Mutating an antibody Fv against a LuxR-type helix-turn-helix domain

An aspartate stands directly after an arginine near the start of a helix, putting opposite charges side by side just beyond a short glycine-methionine-isoleucine loop. This site belongs to the target, an HTH luxR-type domain-containing protein from Actinomycetota, and the sequence used may be just one domain of it. The binder is an antibody Fv of 227 residues, numbered sequentially along VH and along VL. All structures and binding effects here are computed predictions, and none is measured.

Target sequence: MTATEGRVAELAASGMINRDIAAALFVSPKTVEVHLSRIYRKLGIRSRAELYQAMQSRKSELDMSRQTPDVSGRRRL

Starting design: VH: EVQLQQSGPELVKPGASVKMSCKASGYTFTIYAINWVKQSHGKSLEWIGRIYPQFGIVFYNQKFKGKATLTVDKSSRTAHMELRSLTSADSALYFCVRGDRDSGDYFDYWGQGTTVTVSS VL: DILLTQSPAILSVSPGERVSFSCRASQSIGKELHWYQQRTNGSPRLVIKYASTLESGIPSRFSGSGSGTDFTLSINSVESEDIADYYCQQSRSDPPTFGGGTKLEIK

Structure prediction before any mutation:
């Protein structure tokens, strides 16, 4: 998932509607829609209703993996 | 059970400010917008704006920019609206409202409303 | 802003009659039109979403129809508990806007 896709996913998971995400990121609503479609495909979900839970599951996996590596603990969403 | 519990009525003088609260319960506060709606004496309804609690991002109806300020306190699951420079035109019933999770298109849960009365 | 015009301002009917509420949009809004009921001293309650989808918990005597600019809410056999103000609301564009309301009275 790209950094831009990560930002869109985070805002959508917080309940932001597409036109508000677009305004916040200075892009078109169509661009947001395209990003969300790619995000849904990459996460294996069909709708934004599933997005919050999918993001929480991904965060839990990242937290468990931080017990092992000695590099910077940056997390991706 | 989803509930939006609003603060009590306010009687205020022209030129003052008022801040009202909306405490949410029964759902995950940080994944839904909180909308605010004004109901005037003639029963007309006007959307004021919405706030996304996770990051505090706000979108206003242009009519209410400079009049209303929306904030949240995530730790207490409480949204706030402040109205400034009050006039008699601001006397109304004010609702906090939750929108649909996916679309935000419709308003499925409404608070009981806070009455603001601006009197000279 | 998209203007929603509700007519008439007041509907007065006998129990058991069918009643219809009109909402007209100043431009096409597809099916992005929602209906609310507000009883005296109460908060609005969602009745119909997306022109015709009945909200969970709303009696089946309520129905909605329309698309584009002309929309109708209907109650096929009015009961005394239906005494209220009814509002339409559009979500096609910001700001979301409401109609002026129609009051239902029962004799």

At the start, CDR-H2 lies across target Ser14, Gly15, Met16 and Asp20, CDR-H3 reaches target Arg48 and Ala49, and CDR-L3 meets target Arg19. Each variant is made from, and compared with, the best design so far, called the reference.

Incorporating VH aspartate 102 to asparagine and VL serine 91 to alanine is predicted to boost affinity. VH Asn102 keeps the aspartate's backbone hydrogen bond to target Arg48 and now packs against that residue, giving up the contacts with target Ala49. VL Ser91 only grazes target Arg19, whereas the alanine hydrogen-bonds to it through its backbone. The small methyl group may let the loop settle closer, but either mutation could account for the gain. Both are carried forward.

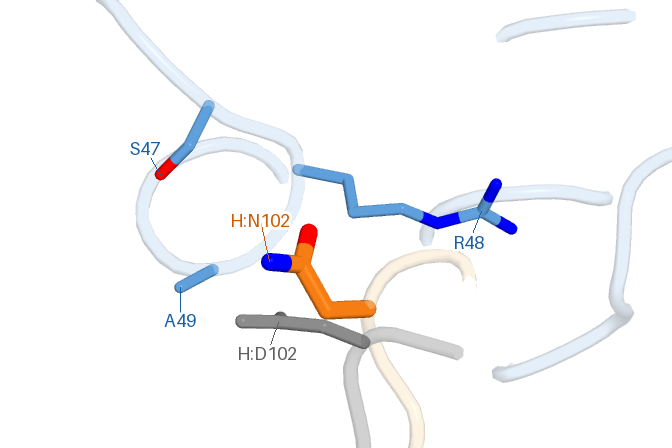
VH aspartate 102 to asparagine beside target Ser47, Arg48 and Ala49, with the old side chain gray, the new one orange and target residues blue. The close-ups each come from a single predicted structure, whose polar contacts are dashed; the text counts only contacts that most of the models share.

In the variant with VH asparagine 102 to alanine and VL alanine 91 to glutamine, predicted recognition of the target is intact. Both positions keep their backbone hydrogen bonds, to target Arg48 and Arg19 respectively, although VH Ala102 loses the packing on Arg48. Main-chain bonds need no particular side chain, which probably explains the tolerance. The reference stays.

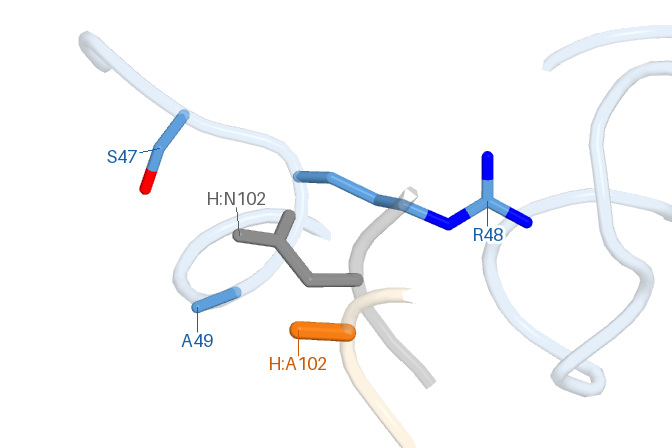
VH asparagine 102 to alanine, with target Ser47, Arg48 and Ala49.

Against the target, the VH arginine 50 to glutamine form is predicted to perform far worse than the reference. VH Arg50 forms a salt bridge with target Asp20, despite lying near the like charge of target Arg19. Neutral, shorter glutamine cannot supply that pairing, and the complex can no longer be modelled with confidence. As this mutation stands alone, it points to the salt bridge as an anchor.

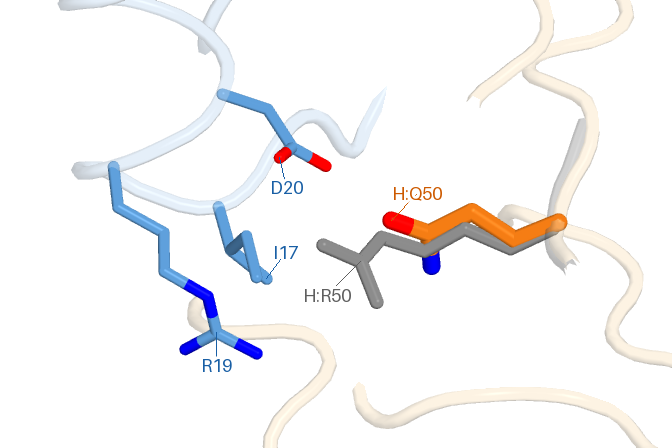
VH arginine 50 to glutamine, laid onto the earlier design's pose, with target Ile17, Arg19 and Asp20.

For the variant with VH tyrosine 32 to phenylalanine and VH serine 103 to glycine, we'd expect binding on par with the reference's. Either ring only brushes target Ser14. VH Ser103 has no lasting contact, and glycine just skims target Ile17 and Arg48. The hydrogen bonds from VH Arg101 to the target Ala13 backbone and from the VH Asn102 backbone to target Arg48 disappear, so they seem dispensable here. Neither mutation is kept.

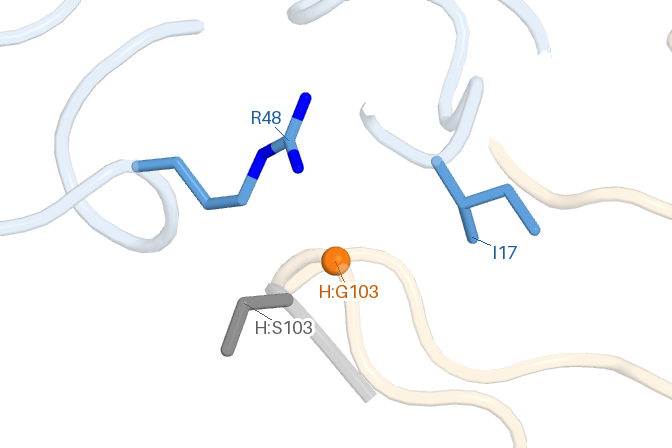
VH serine 103 to glycine, with target Ile17 and Arg48.

If VH aspartate 105 is changed to glutamate, predicted binding is essentially untouched. The aspartate makes only a glancing contact with target Arg19, and the longer glutamate finds no stable partner. With the charge preserved and little contact to lose, the reference stands.

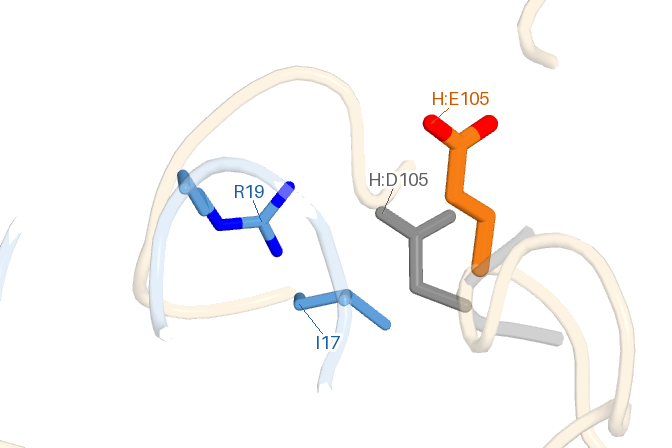
VH aspartate 105 to glutamate, with target Ile17 and Arg19.

With VH threonine 28 to aspartate and VH tyrosine 52 to lysine in place, predicted binding falls steeply. VH Thr28 scarcely meets target Tyr52. The binder's own Tyr52 does much more, resting on target Gly15, Met16 and Asp20 while hydrogen-bonding to Asp20 and the Ile17 backbone. The variant has no reliable docked structure. Losing the flat ring and its hydroxyl is the likelier cause, though the two mutations are not separated.

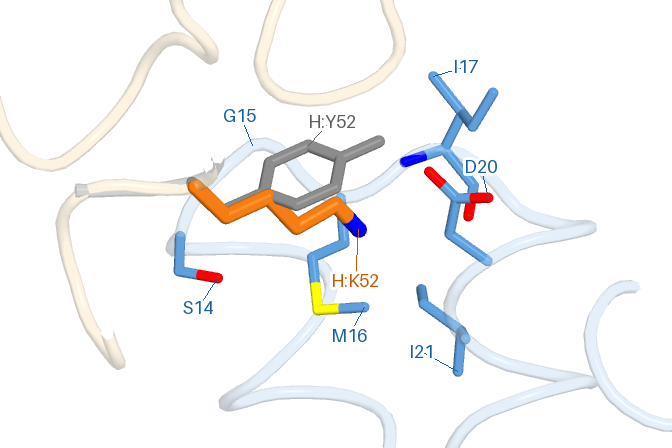
VH tyrosine 52 to lysine, laid onto the earlier design's pose, with target Ser14, Gly15, Met16, Ile17, Asp20 and Ile21.

Incorporating VH aspartate 105 to glutamine and VL aspartate 94 to glutamine is not expected to alter affinity. VH Gln105 trades a faint contact with target Arg19 for packing on target Ile17. VL Asp94 has a salt bridge to Arg19 but also sits near the negative target Asp20, while glutamine simply packs on Arg19. The lost attraction and the relieved repulsion may roughly cancel. The reference is unchanged.

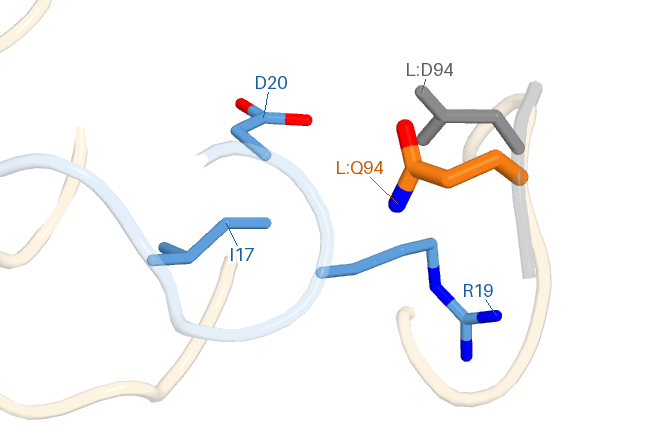
VL aspartate 94 to glutamine, with target Ile17, Arg19 and Asp20.

In the variant with VH phenylalanine 59 to leucine and VH asparagine 102 to tyrosine, modelled recognition is much poorer. VH Phe59 covers target Met16, Asp20 and Ala23, and VH Asn102 lies against target Arg48. No dependable pose emerges after the change. Leucine may cover too little of the patch, tyrosine may be too bulky beside Arg48, or both.

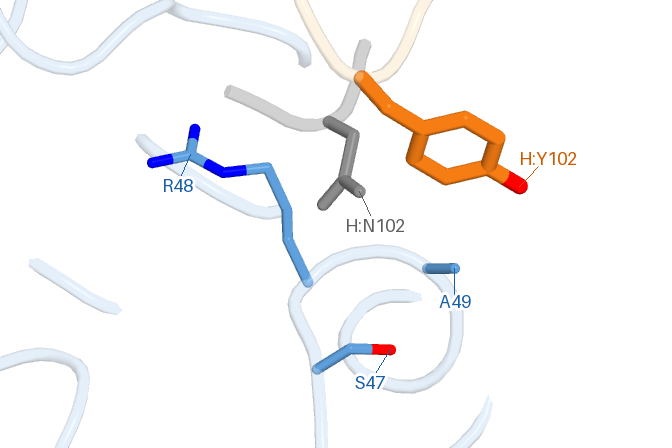
VH asparagine 102 to tyrosine, with target Ser47, Arg48 and Ala49.

The form with VH tyrosine 52 to asparagine and VH serine 103 to phenylalanine is computed to perform far worse than the reference. Its placement on the target is uncertain, so no new contacts can be read. Asparagine can hydrogen-bond, but probably lacks the reach and surface that tyrosine brings to target Gly15 through Asp20. The large ring replacing VH Ser103, which has no steady partner, may also contribute.

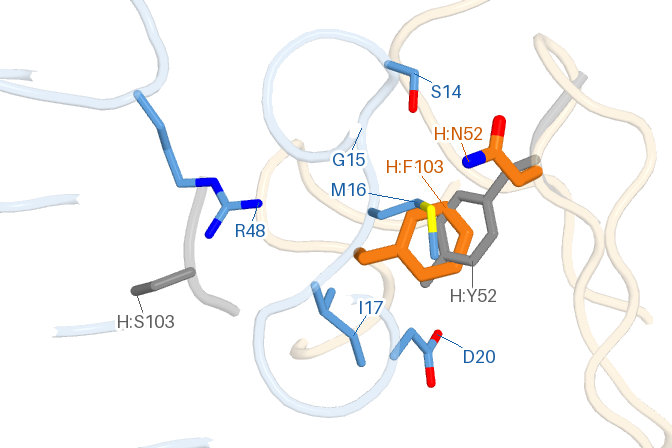
VH tyrosine 52 to asparagine and VH serine 103 to phenylalanine, laid onto the earlier design's pose, with target Ser14, Gly15, Met16, Ile17, Asp20 and Arg48.

For the variant with VH isoleucine 57 to valine and VH asparagine 102 to lysine, we'd expect weaker binding than the reference's. VH Val57 still rests on target Met16, but VH Phe59 loses its packing there. VH Lys102 retains the backbone bond to target Arg48 without packing on it. Thinner cover over the methionine and a positive charge near the arginine are both plausible costs.

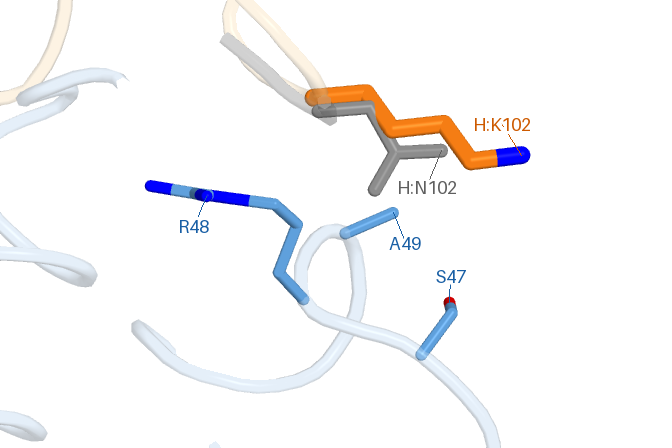
VH asparagine 102 to lysine, with target Ser47, Arg48 and Ala49.

If VH isoleucine 31 becomes leucine and VL alanine 91 returns to serine, predicted binding is compromised. Leucine packs on target Tyr52 as isoleucine does, but serine gives up the backbone bond to target Arg19. VH Phe59 also slips off target Met16, and VH Arg101 loses its bond to target Ala13. This fits a preference for alanine over serine at VL 91, without ruling out a cost from the leucine.

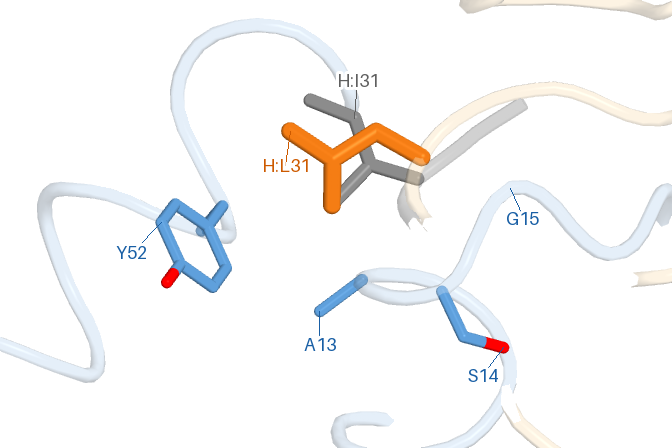
VH isoleucine 31 to leucine, with target Ala13, Ser14, Gly15 and Tyr52.

With VL aspartate 94 to threonine in place, predicted binding rises. A hydrogen bond replaces the salt bridge to target Arg19, and the charge clash with target Asp20 is gone. Glutamine also removes that clash but only packs on Arg19, so the advantage may lie in being neutral while keeping a polar bond. Elsewhere, VH Ser103 gains hydrogen bonds to target Asn18 and Arg48, while VH Asn102 loses its backbone bond to Arg48. This variant becomes the reference.

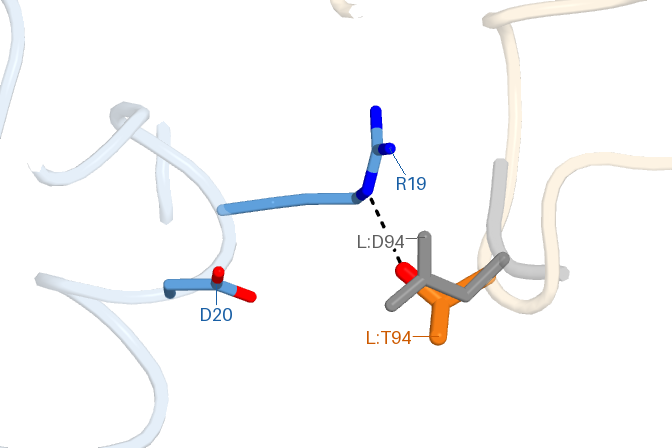
VL aspartate 94 to threonine, with target Arg19 and Asp20.

Incorporating VH tyrosine 52 to methionine and VH serine 103 to phenylalanine is predicted to reduce affinity sharply. No trustworthy pose is found. Methionine offers hydrophobic surface but lacks the hydroxyl for bonding at target Ile17 and Asp20, and phenylalanine cannot reproduce the serine's side-chain bonds around target Asn18 and Arg48. Either loss could be responsible.

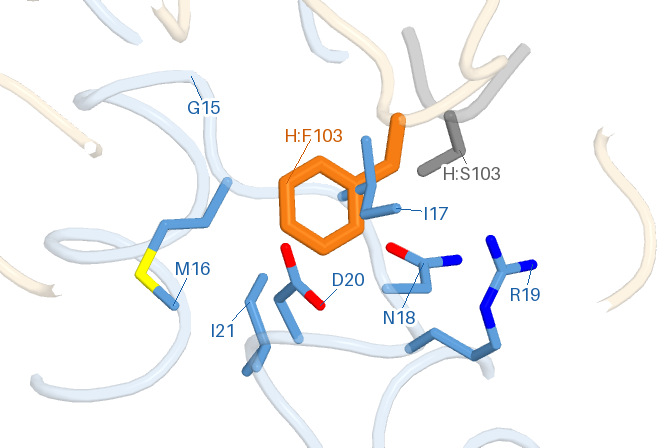
VH serine 103 to phenylalanine, laid onto the earlier design's pose, with target Gly15 through Ile21.

In the variant with VH threonine 28 to isoleucine and VH isoleucine 31 to valine, computed recognition holds level. VH Ile28 packs on target Tyr52, where threonine has no persistent contact, and VH Val31 keeps its hold on the same ring. The VH Arg101 bond to target Ala13 is lost. This edge appears to accept different aliphatic arrangements, and neither mutation is kept.

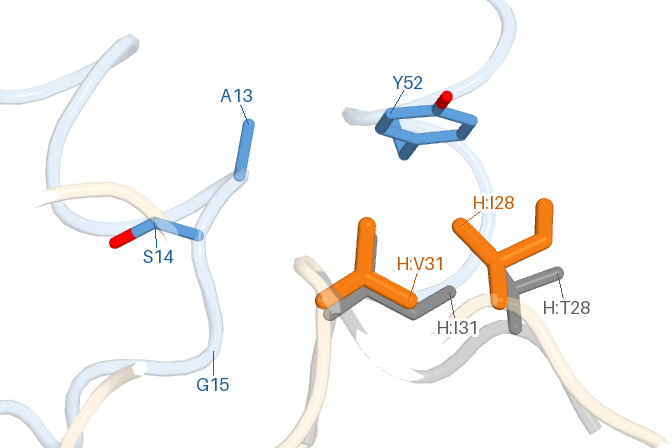
VH isoleucine 31 to valine and VH threonine 28 to isoleucine, with target Ala13, Ser14, Gly15 and Tyr52.

The form with VH phenylalanine 55 to arginine and VH serine 103 to asparagine is predicted to perform better than the reference. VH Arg55 exchanges packing on target Leu11 and Ser14 for a salt bridge with target Glu10. VH Asn103 keeps the bond to the target Asn18 backbone, drops the serine's other hydrogen bonds, and packs on target Ile17, Asn18 and Arg48. VH Asn102 gains packing on target Ala49, while VH Arg101 loses a backbone bond to Arg48. The charge pair and the fuller packing could each help, and both mutations are kept.

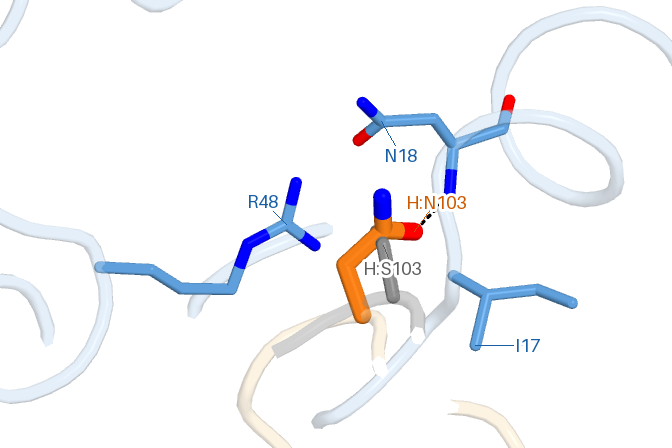
VH serine 103 to asparagine, with target Ile17, Asn18 and Arg48.

That variant is the best overall, with a confidently modelled interface and predicted binding far better than the start's. It carries the mutations to VH Arg55, Asn102 and Asn103 and to VL Ala91 and Thr94.

Final design: VH: EVQLQQSGPELVKPGASVKMSCKASGYTFTIYAINWVKQSHGKSLEWIGRIYPQRGIVFYNQKFKGKATLTVDKSSRTAHMELRSLTSADSALYFCVRGDRNNGDYFDYWGQGTTVTVSS VL: DILLTQSPAILSVSPGERVSFSCRASQSIGKELHWYQQRTNGSPRLVIKYASTLESGIPSRFSGSGSGTDFTLSINSVESEDIADYYCQQARSTPPTFGGGTKLEIK

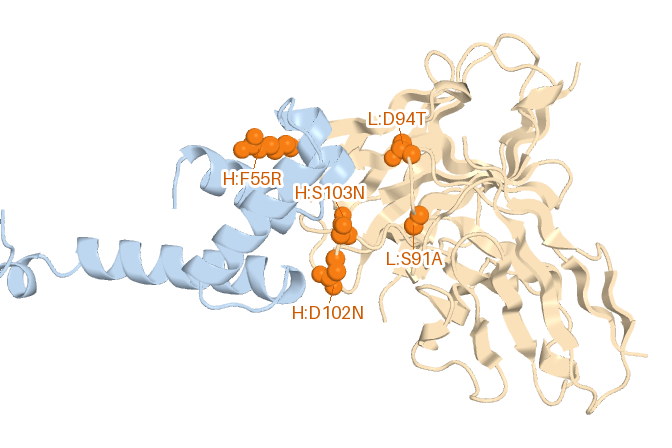
The whole final complex, with the target pale blue, the binder pale orange and side chains that differ from the start as orange spheres.

The predictions favor a binder centered on target Asp20 and the loop before it. They favor arginine at VH 50 for the salt bridge, tyrosine at VH 52 for packing and hydrogen bonds, and isoleucine at VH 57 with phenylalanine at VH 59 over target Met16. Only the arginine is tested alone. Target Arg19 is best met by a neutral hydroxyl at VL 94, backbone bonds from VL Ala91 and Arg92, and VH Asp105, which forms a salt bridge with it in the final model.

Around this core, the models favor arginine at VH 55 facing target Glu10, modest neutral side chains at VH 102 and 103 near target Arg48, and an aliphatic residue at VH 31 against target Tyr52. They argue against removing VH Arg50 or placing a negative charge at VL 94 beside target Asp20. On the less direct evidence of paired mutations, they also discourage replacing the aromatics at VH 52 and 59, putting lysine at VH 102, or adding large rings at VH 102 or 103.